A leucine on one of the target's helices sat at the centre of this site, with hydrophobic neighbours around it and an aspartate close by. The target was an HPr domain-containing protein from Lachnospiraceae, and the binder was a nanobody.

Target sequence, possibly one domain of the protein: MTETVMQFKTVDDIIRFSRAAEQCTSHTYIMQGKTKICADDLLAIFCVDYTVPVVVIYEDATEFAHAMMTEKAKVKKKKR

Starting nanobody: QVQLQESGGGLVQAGGSLRLSCAASGTTSGIKAMGWYRQAPGKEREFVAAIIQYRITFYADSVKGRFTISRDNAKNTVYLQMNSLKPEDTAVYYCAVSRLDEDTGRPSRYWGQGTQVTVSS

Modelled complex:
Amino acid sequence: MTETVMQFKTVDDIIRFSRAAEQCTSHTYIMQGKTKICADDLLAIFCVDYTVPVVVIYEDATEFAHAMMTEKAKVKKKKR
Amino acid sequence: QVQLQESGGGLVQAGGSLRLSCAASGTTSGIKAMGWYRQAPGKEREFVAAIIQYRITFYADSVKGRFTISRDNAKNTVYLQMNSLKPEDTAVYYCAVSRLDEDTGRPSRYWGQGTQVTVSS
């Protein structure tokens, strides 16, 4: 397992993170104090206070990074 | 201690519509998100839609454009308007709520009992 500290900046970043976790076969967790949330649970992730950094735990950080690249590619809409 | 009362499920022909309701009661302060999941026979429960902060909505790709989630804040009630229903929408639909205890900071997830939606061809 890989542990990192992250600061999310926007709600869209949090949602994209959760969608990436949904694509993975491995688990990704967000921790804050005594709270541990499965990152792929869109309903639960909004119980965490994102105004401060959180701890993220990856069972497979390589799988997650790949899923995150796919999610970022989906966000390439340009306004005309 | 959040109690969830679901209603609105039933049998409908393909192309039809249903509206699900879920009323939250009990200790409703600190509710952060309300939403819907569904579980078809032989499959894992899957996310359908959620609403946070009274206005921000998210949908599973399979239901975008057909389903609309909304919330009546005064009643602590969430609705799922399901249009253009397909046989693959057949499932037990579960209301779900995430609440944060404002005093302890501890999150809790609450589930309804589920309501059957059956879409015939």
């Amino acid at each position: 397992m890989t542990e990192t500290v992250m600061q999310f900046k926007t709600v869209d970043d949090i949602i994209r993170f959760s969608r990436a976790a949904e694509q993975c076969t491995s688990h990704t967790y967000i921790m804050q104090g005594k709270t541990k949330i499965c990152a792929d649970d869109l309903l639960a992730i909004f119980c965490v206070d994102y105004t401060v950094p959180v701890v993220v735990i990856y069972e497979d950080a390589t799988e997650f990074a790949h899923a995150m690249m796919t999610e970022k590619a989906k966000v390439k809409k340009k306004k005309r | 201690q959040v109690q969830l009362q679901e209603s609105g499920g039933g049998l409908v022909q393909a192309g039809g519509s249903l509206r699900l309701s879920c009323a939250a009661s009990g200790t409703t302060s600190g509710i952060k998100a309300m939403g819907w999941y569904r579980q078809a026979p032989g499959k894992e429960r899957e996310f359908v839609a959620a609403i946070i902060q009274y206005r921000i909505t998210f949908y599973a790709d399979s239901v975008k454009g057909r389903f609309t989630i909304s919330r009546d804040n005064a009643k602590n009630t969430v609705y799922l308007q399901m249009n253009s229903l397909k046989p693959e929408d057949t499932a037990v639909y579960y209301c779900a709520v995430s609440r944060l205890d404002e005093d302890t900071g501890r999150p809790s997830r609450y589930w309804g009992q589920g309501t059957q939606v059956t879409v015939s061809s």

Nothing was tested at the bench, so every structure and binding effect here is a computed prediction. Numbering runs sequentially along each chain, not by an antibody scheme.

That leucine, target Leu43, initially lay against the binder's Ala33, Tyr37, Ser98 and Arg109, and the arginine also formed a salt bridge with target Asp41. CDR2 covered the target's Ile15 and Phe46, while CDR3 reached across to its strand residues Thr35 and Ile37. Each trial began from the best design so far, which I call the baseline.

## Trial 1: position 58

The phenylalanine 58 to leucine variant was predicted to bind about as well as the starting design. This CDR2 side chain stayed on target Ile15 and exchanged target Phe46 for Leu42, plausibly an even trade of hydrophobic surface. The mutation was not kept.

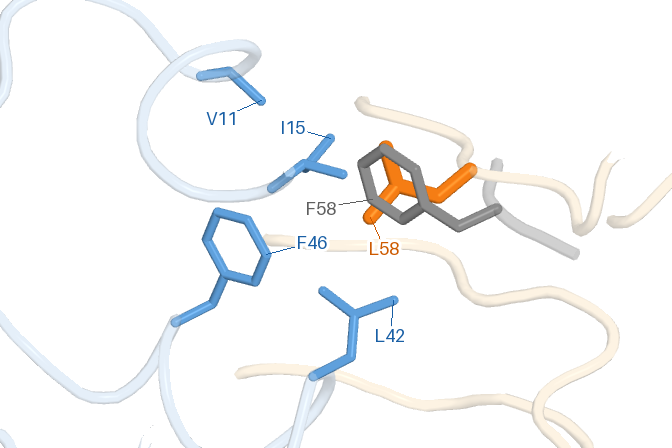
Phenylalanine 58 (gray) to leucine (orange), with target Val11, Ile15, Leu42 and Phe46 in blue. These views use one predicted model apiece and draw its polar contacts as dashes; a bond that most other predictions lack is treated as absent in the text.

## Trial 2: positions 98 and 107

With serine 98 and proline 107 both changed to phenylalanine in CDR3, the modelled binder held the target less firmly. Ser98 had touched target Leu43, and Pro107 had rested on target Thr35, Ile37 and Cys47. The variant could not be placed reliably, so crowding by the rings is only a guess.

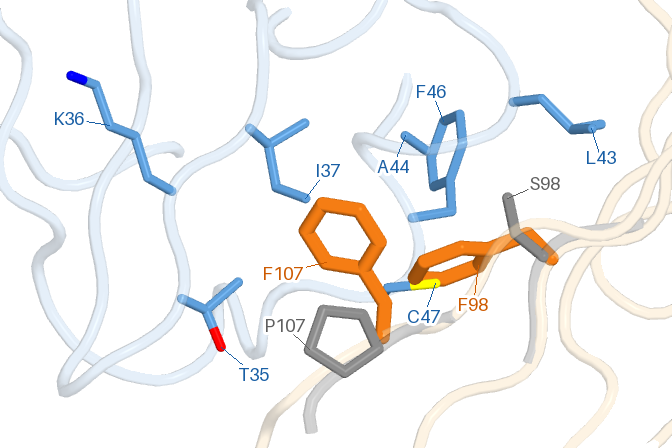
Serine 98 and proline 107 to phenylalanine, overlaid on the earlier pose near target Thr35, Ile37, Leu43 and Cys47.

## Trial 3: position 98

Changing serine 98 to alanine enhanced predicted engagement, and this became the baseline. The serine's hydrogen bond to the backbone of target Leu43 disappeared, but packing against that residue remained. Burying a hydroxyl means stripping away its water, and here the bond may not have repaid that cost.

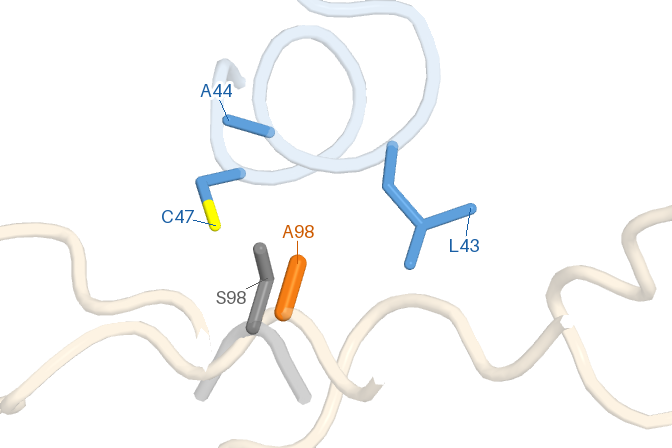
Serine 98 to alanine, beside target Leu43, Ala44 and Cys47.

## Trial 4: positions 35 and 103

A variant combining glycine 35 to isoleucine with aspartate 103 to serine was the weaker binder in the prediction. In CDR1, Gly35 had only grazed target Leu43, whereas isoleucine pressed on both Leu43 and Phe46. Binder Ala33 shifted from target Leu43 to Phe46, and binder Phe58 lost target Leu42. Position 103 in CDR3 kept its backbone hydrogen bond to target Lys34, so I suspect the added bulk, though the pair left that unresolved.

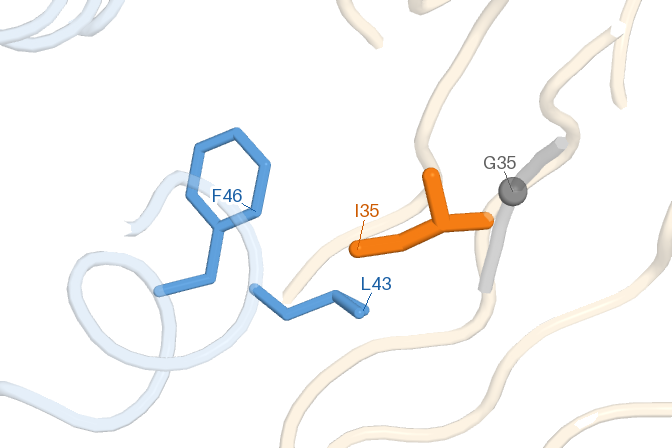
Glycine 35 to isoleucine, with target Leu43 and Phe46.

## Trial 5: positions 32 and 56

With lysine 32 to tyrosine and isoleucine 56 to asparagine, the binder's computed hold was far weaker. Lys32 in CDR1 had leaned on target Cys47, and Ile56 in CDR2 on target Val11. No dependable arrangement emerged for the variant. Either a bulky ring or a polar amide could have spoiled the earlier packing.

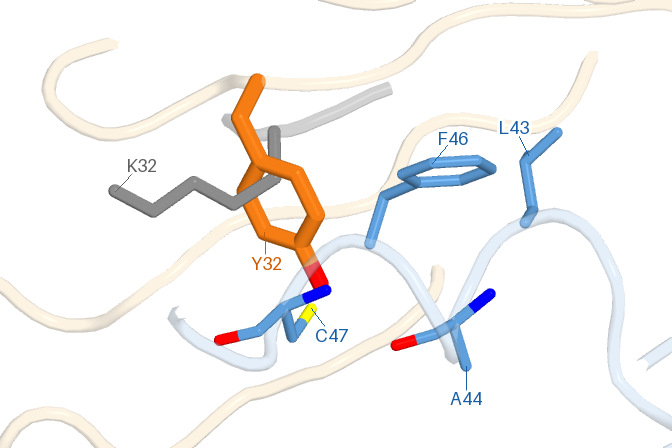
Lysine 32 to tyrosine, overlaid on the earlier pose near target Leu43, Ala44, Phe46 and Cys47.

## Trial 6: position 104

Mutating threonine 104 to tryptophan in CDR3 was predicted to impair engagement. Both side chains merely brushed target Lys34, so the large ring found little to cover. Elsewhere, binder Tyr37 gained a hydrogen bond to the backbone of target Leu43, while binder Phe58 lost target Leu42. These mixed changes did not clearly explain the decline.

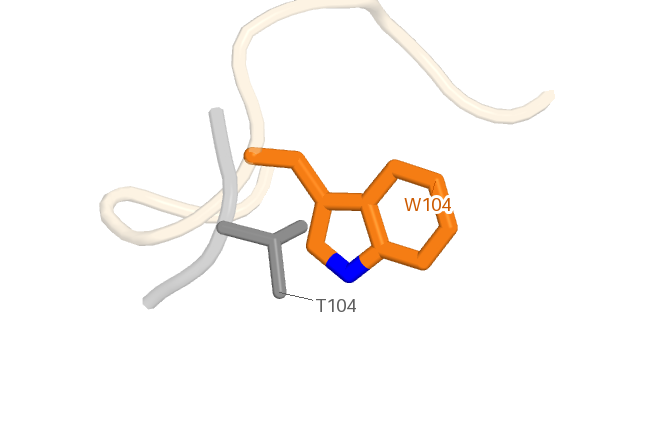
Threonine 104 to tryptophan, with the old binder overlaid on the new pose and no target residue near enough to draw.

## Trial 7: position 109

The arginine 109 to alanine variant came out as a far weaker predicted binder. It removed the CDR3 salt bridge to target Asp41, and the nanobody no longer had a convincing placement. Since nothing else was mutated, the arginine looked like an anchor, probably through that charge pairing.

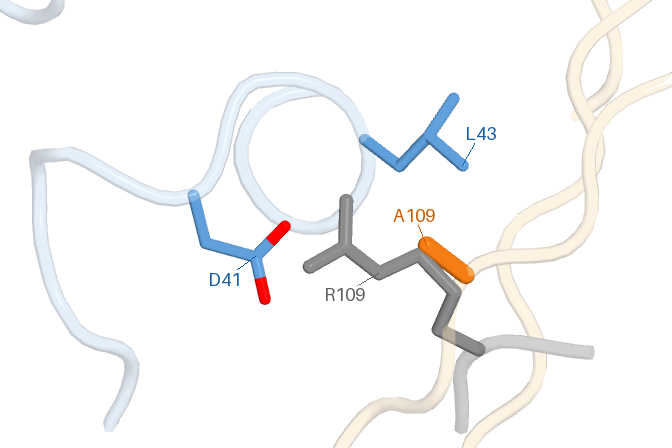
Arginine 109 to alanine, near target Asp41 and Leu43.

## Trial 8: positions 56 and 58

With isoleucine 56 to glutamine and phenylalanine 58 to leucine, the binder was expected to grip less firmly. Glutamine scarcely reached target Val11, where isoleucine had packed, and Leu58 kept target Ile15 and Leu42 but gave up Phe46. The leucine had been neutral in trial 1, which cast suspicion on the polar glutamine, although the baseline had since changed.

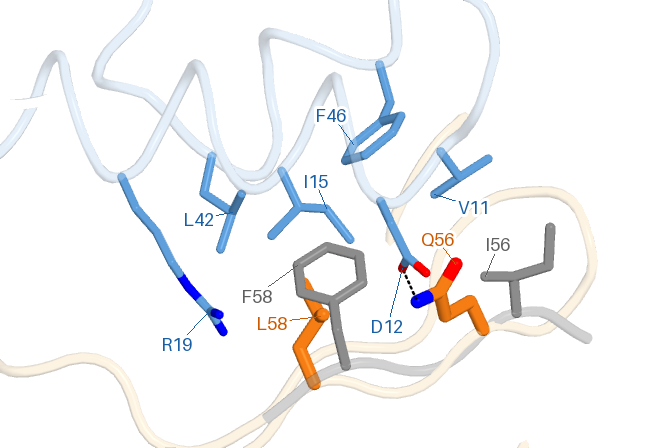
Isoleucine 56 to glutamine and phenylalanine 58 to leucine, near target Val11, Ile15, Leu42 and Phe46.

## Trial 9: position 107

Taking proline 107 to valine improved modelled engagement, and the mutation joined Ala98 in the baseline. Valine retained target Ile37 and Cys47 while trading Thr35 for Ala44. Its compact, branched side chain may have better suited the nonpolar surface between the target's strand and helix.

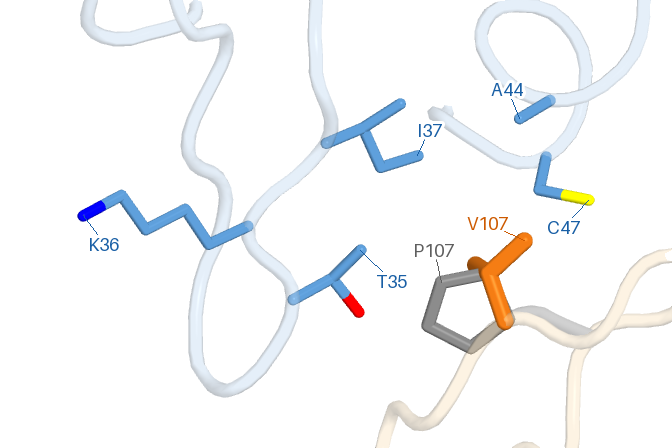
Proline 107 to valine, among target Thr35, Ile37, Ala44 and Cys47.

## Trial 10: position 52

The isoleucine 52 to serine variant was computed to be neither clearly stronger nor weaker, and was not kept. This CDR2 position lost target Val11 but still met Phe46. Apparently its share of the Val11 packing was dispensable, perhaps because binder Ile56 also covered that residue.

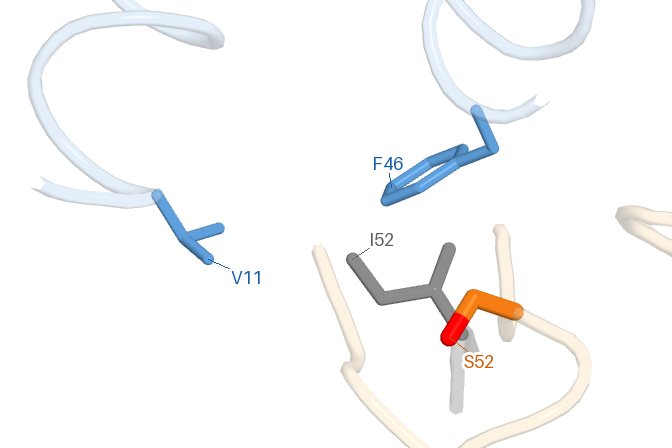
Isoleucine 52 to serine, with target Val11 and Phe46.

## Trial 11: position 35

With glycine 35 to leucine alone, the predicted hold loosened. Leucine packed against target Leu42 and Leu43, where glycine had made almost no contact, and binder Trp111 also reached Leu43. However, binder Ala33 lost target Leu43, and binder Phe58 lost target Leu42 and Phe46. Filling the space seemed to displace more useful packing.

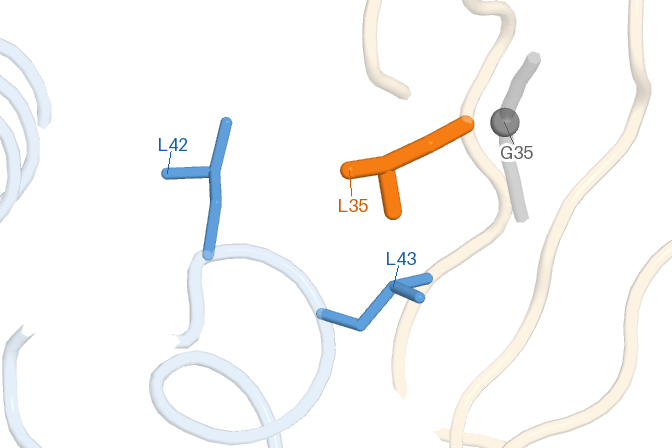
Glycine 35 to leucine, beside target Leu42 and Leu43.

## Trial 12: positions 103 and 105

Changing aspartate 103 to glutamate and glycine 105 to glutamine reduced expected engagement. In this stretch of CDR3, position 103 lost its backbone hydrogen bond to target Lys34, while 105 kept its own to target Thr35. Either mutation might have altered the loop's shape, and glycine in particular permits backbone angles that other residues resist.

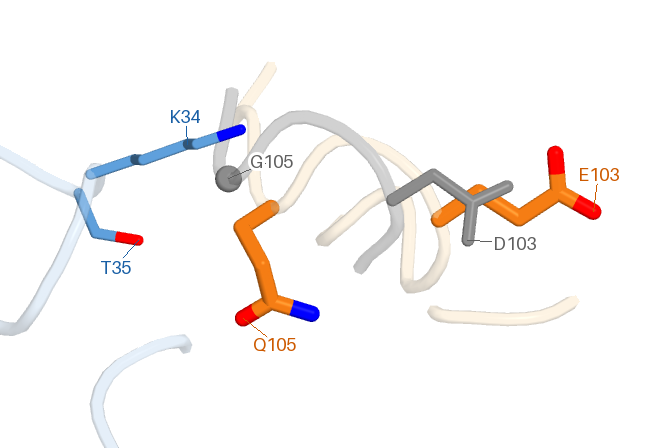
Aspartate 103 to glutamate and glycine 105 to glutamine, near target Lys34 and Thr35.

## Trial 13: positions 28 and 55

The variant carrying threonine 28 to isoleucine in CDR1 and arginine 55 to glycine in CDR2 was the stronger predicted binder, and both mutations entered the baseline. Neither position touched the target consistently before or after. The contacts therefore offered no explanation, and neither mutation could be credited alone.

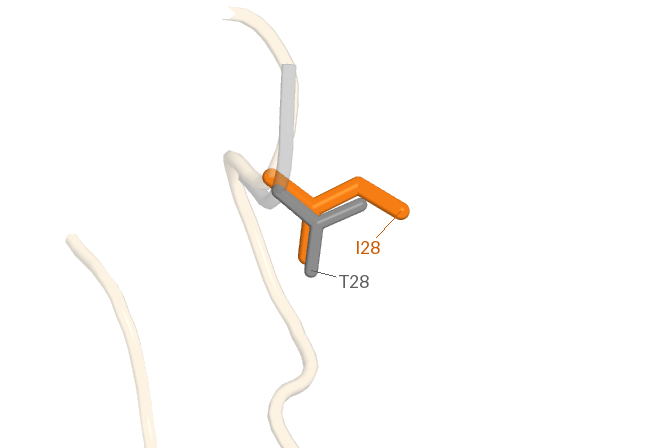
Threonine 28 to isoleucine, with no target residue close enough to show.

## Trial 14: position 58

With phenylalanine 58 to tyrosine, the modelled binder held on about as firmly, so phenylalanine stayed. The ring still covered target Ile15, Leu42 and Phe46, and tyrosine added a hydrogen bond to the Leu42 backbone. That bond may only have offset the cost of burying a polar group.

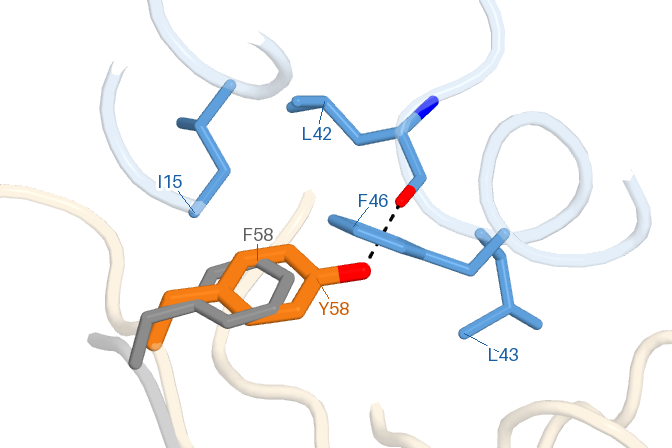
Phenylalanine 58 to tyrosine, with target Ile15, Leu42, Leu43 and Phe46.

## Trial 15: positions 33 and 56

Introducing alanine 33 to methionine and isoleucine 56 to serine severely impaired predicted engagement. In CDR1, methionine kept alanine's contact with target Leu43 and extended to Phe46. Meanwhile, Ser56 let go of target Val11, and binder Phe58 lost target Leu42. Central crowding and lost CDR2 packing were both plausible causes.

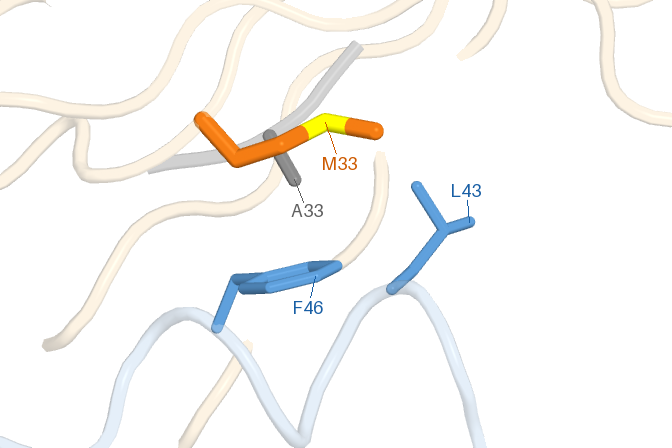
Alanine 33 to methionine, beside target Leu43 and Phe46.

## Trial 16: positions 58 and 100

The variant with phenylalanine 58 to tryptophan and leucine 100 to phenylalanine was computed to bind far more weakly. Trp58 kept target Ile15 and Leu42 but met Arg19 in place of Phe46, while position 100 in CDR3 stayed on target Cys47. Binder Asp103 lost its backbone bond to target Lys34, and binder Arg109 came off target Leu43, suggesting that the larger residues unsettled the wider interface.

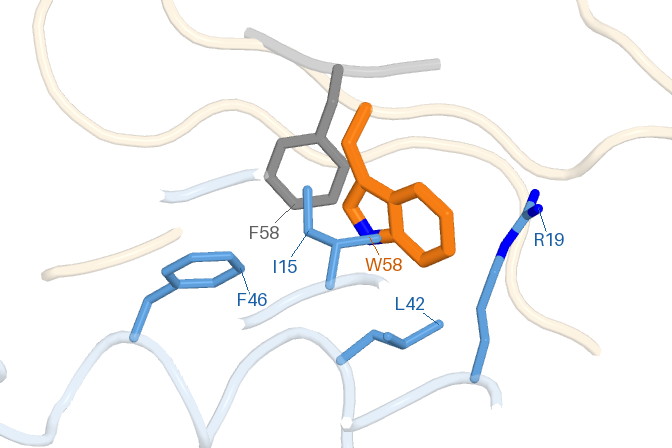
Phenylalanine 58 to tryptophan, among target Ile15, Arg19, Leu42 and Phe46.

## Trial 17: position 96

With alanine 96 to tyrosine at the base of CDR3, the predicted grip was much weaker. Alanine had hardly touched target Leu43, whereas tyrosine lay against Leu43 and Phe46. Binder Ala33, Phe47 and Ala50 also gained target Phe46, but binder Ala33, Ile56 and Phe58 lost target Leu43, Val11 and Leu42, respectively. I read this as the ring wedging the target into a poorer fit.

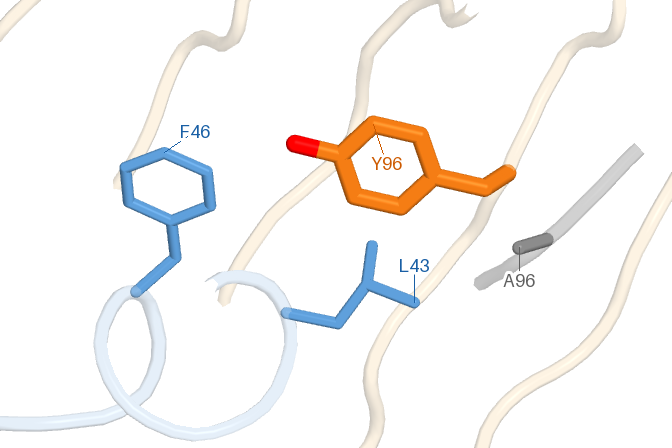
Alanine 96 to tyrosine, with target Leu43 and Phe46.

## Trial 18: positions 56 and 109

Changing isoleucine 56 to arginine and arginine 109 to tyrosine sharply reduced modelled engagement. Arg56 stayed on target Val11 and added a salt bridge to Asp12. Tyr109 packed against target Asp41, Leu43 and Ala44, but offered Asp41 a hydrogen bond in place of the salt bridge. Losing that charge pair was the likelier cause given trial 7, though Arg56 was never tried alone.

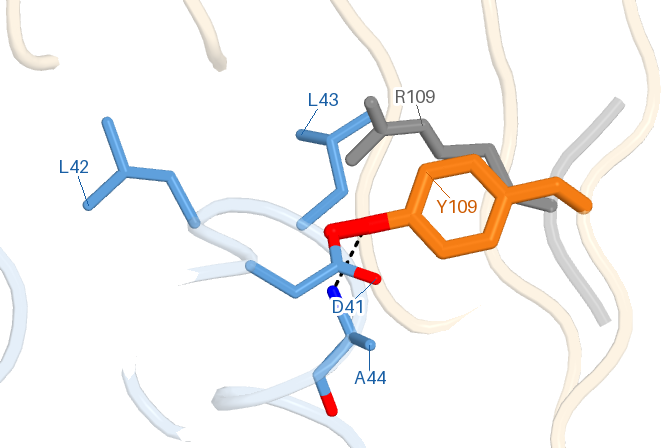
Arginine 109 to tyrosine, near target Asp41, Leu42, Leu43 and Ala44.

## The resulting design

The best design was the baseline from trial 13, carrying threonine 28 to isoleucine, arginine 55 to glycine, serine 98 to alanine and proline 107 to valine. It was predicted to bind far better than the starting nanobody, with moderate confidence in the modelled interface.

Final nanobody: QVQLQESGGGLVQAGGSLRLSCAASGTISGIKAMGWYRQAPGKEREFVAAIIQYGITFYADSVKGRFTISRDNAKNTVYLQMNSLKPEDTAVYYCAVARLDEDTGRVSRYWGQGTQVTVSS

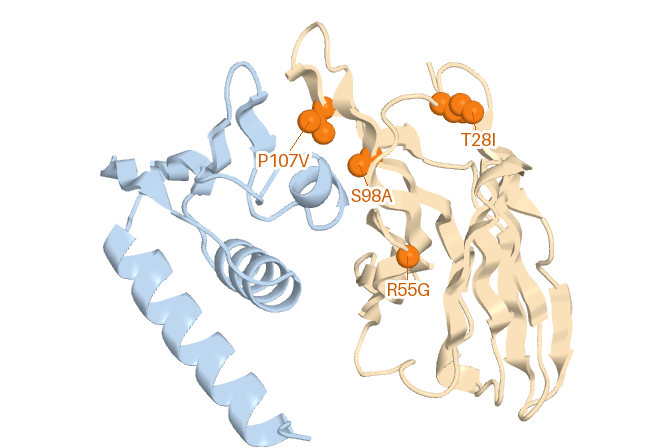
The final complex, with the target pale blue, the binder pale orange and the side chains changed from the start as orange spheres.

For this target, the predictions favored small residues around its Leu43, namely binder Ala33, Gly35, Ala96 and Ala98, with framework Tyr37 and Phe47 resting on target Leu43 and Leu42. They also favored arginine at 109 opposite target Asp41, and valine at 107 against target Ile37, Ala44 and Cys47. Nearby, binder Lys32 and Leu100 covered that cysteine, while Asp103 and Gly105 made backbone hydrogen bonds with target Lys34 and Thr35.

In CDR2, the favored arrangement put hydrophobic Ile56 on target Val11, though that evidence came entirely from paired mutations. Position 58 accepted phenylalanine, tyrosine or, in the starting design, leucine against target Ile15 and Leu42, and position 52 tolerated serine.

The predictions argued against removing the charge at 109 and against adding bulk around target Leu43, most clearly at binder positions 35 and 96. Larger side chains there made new contacts, but apparently at the expense of the packing that already held the site together.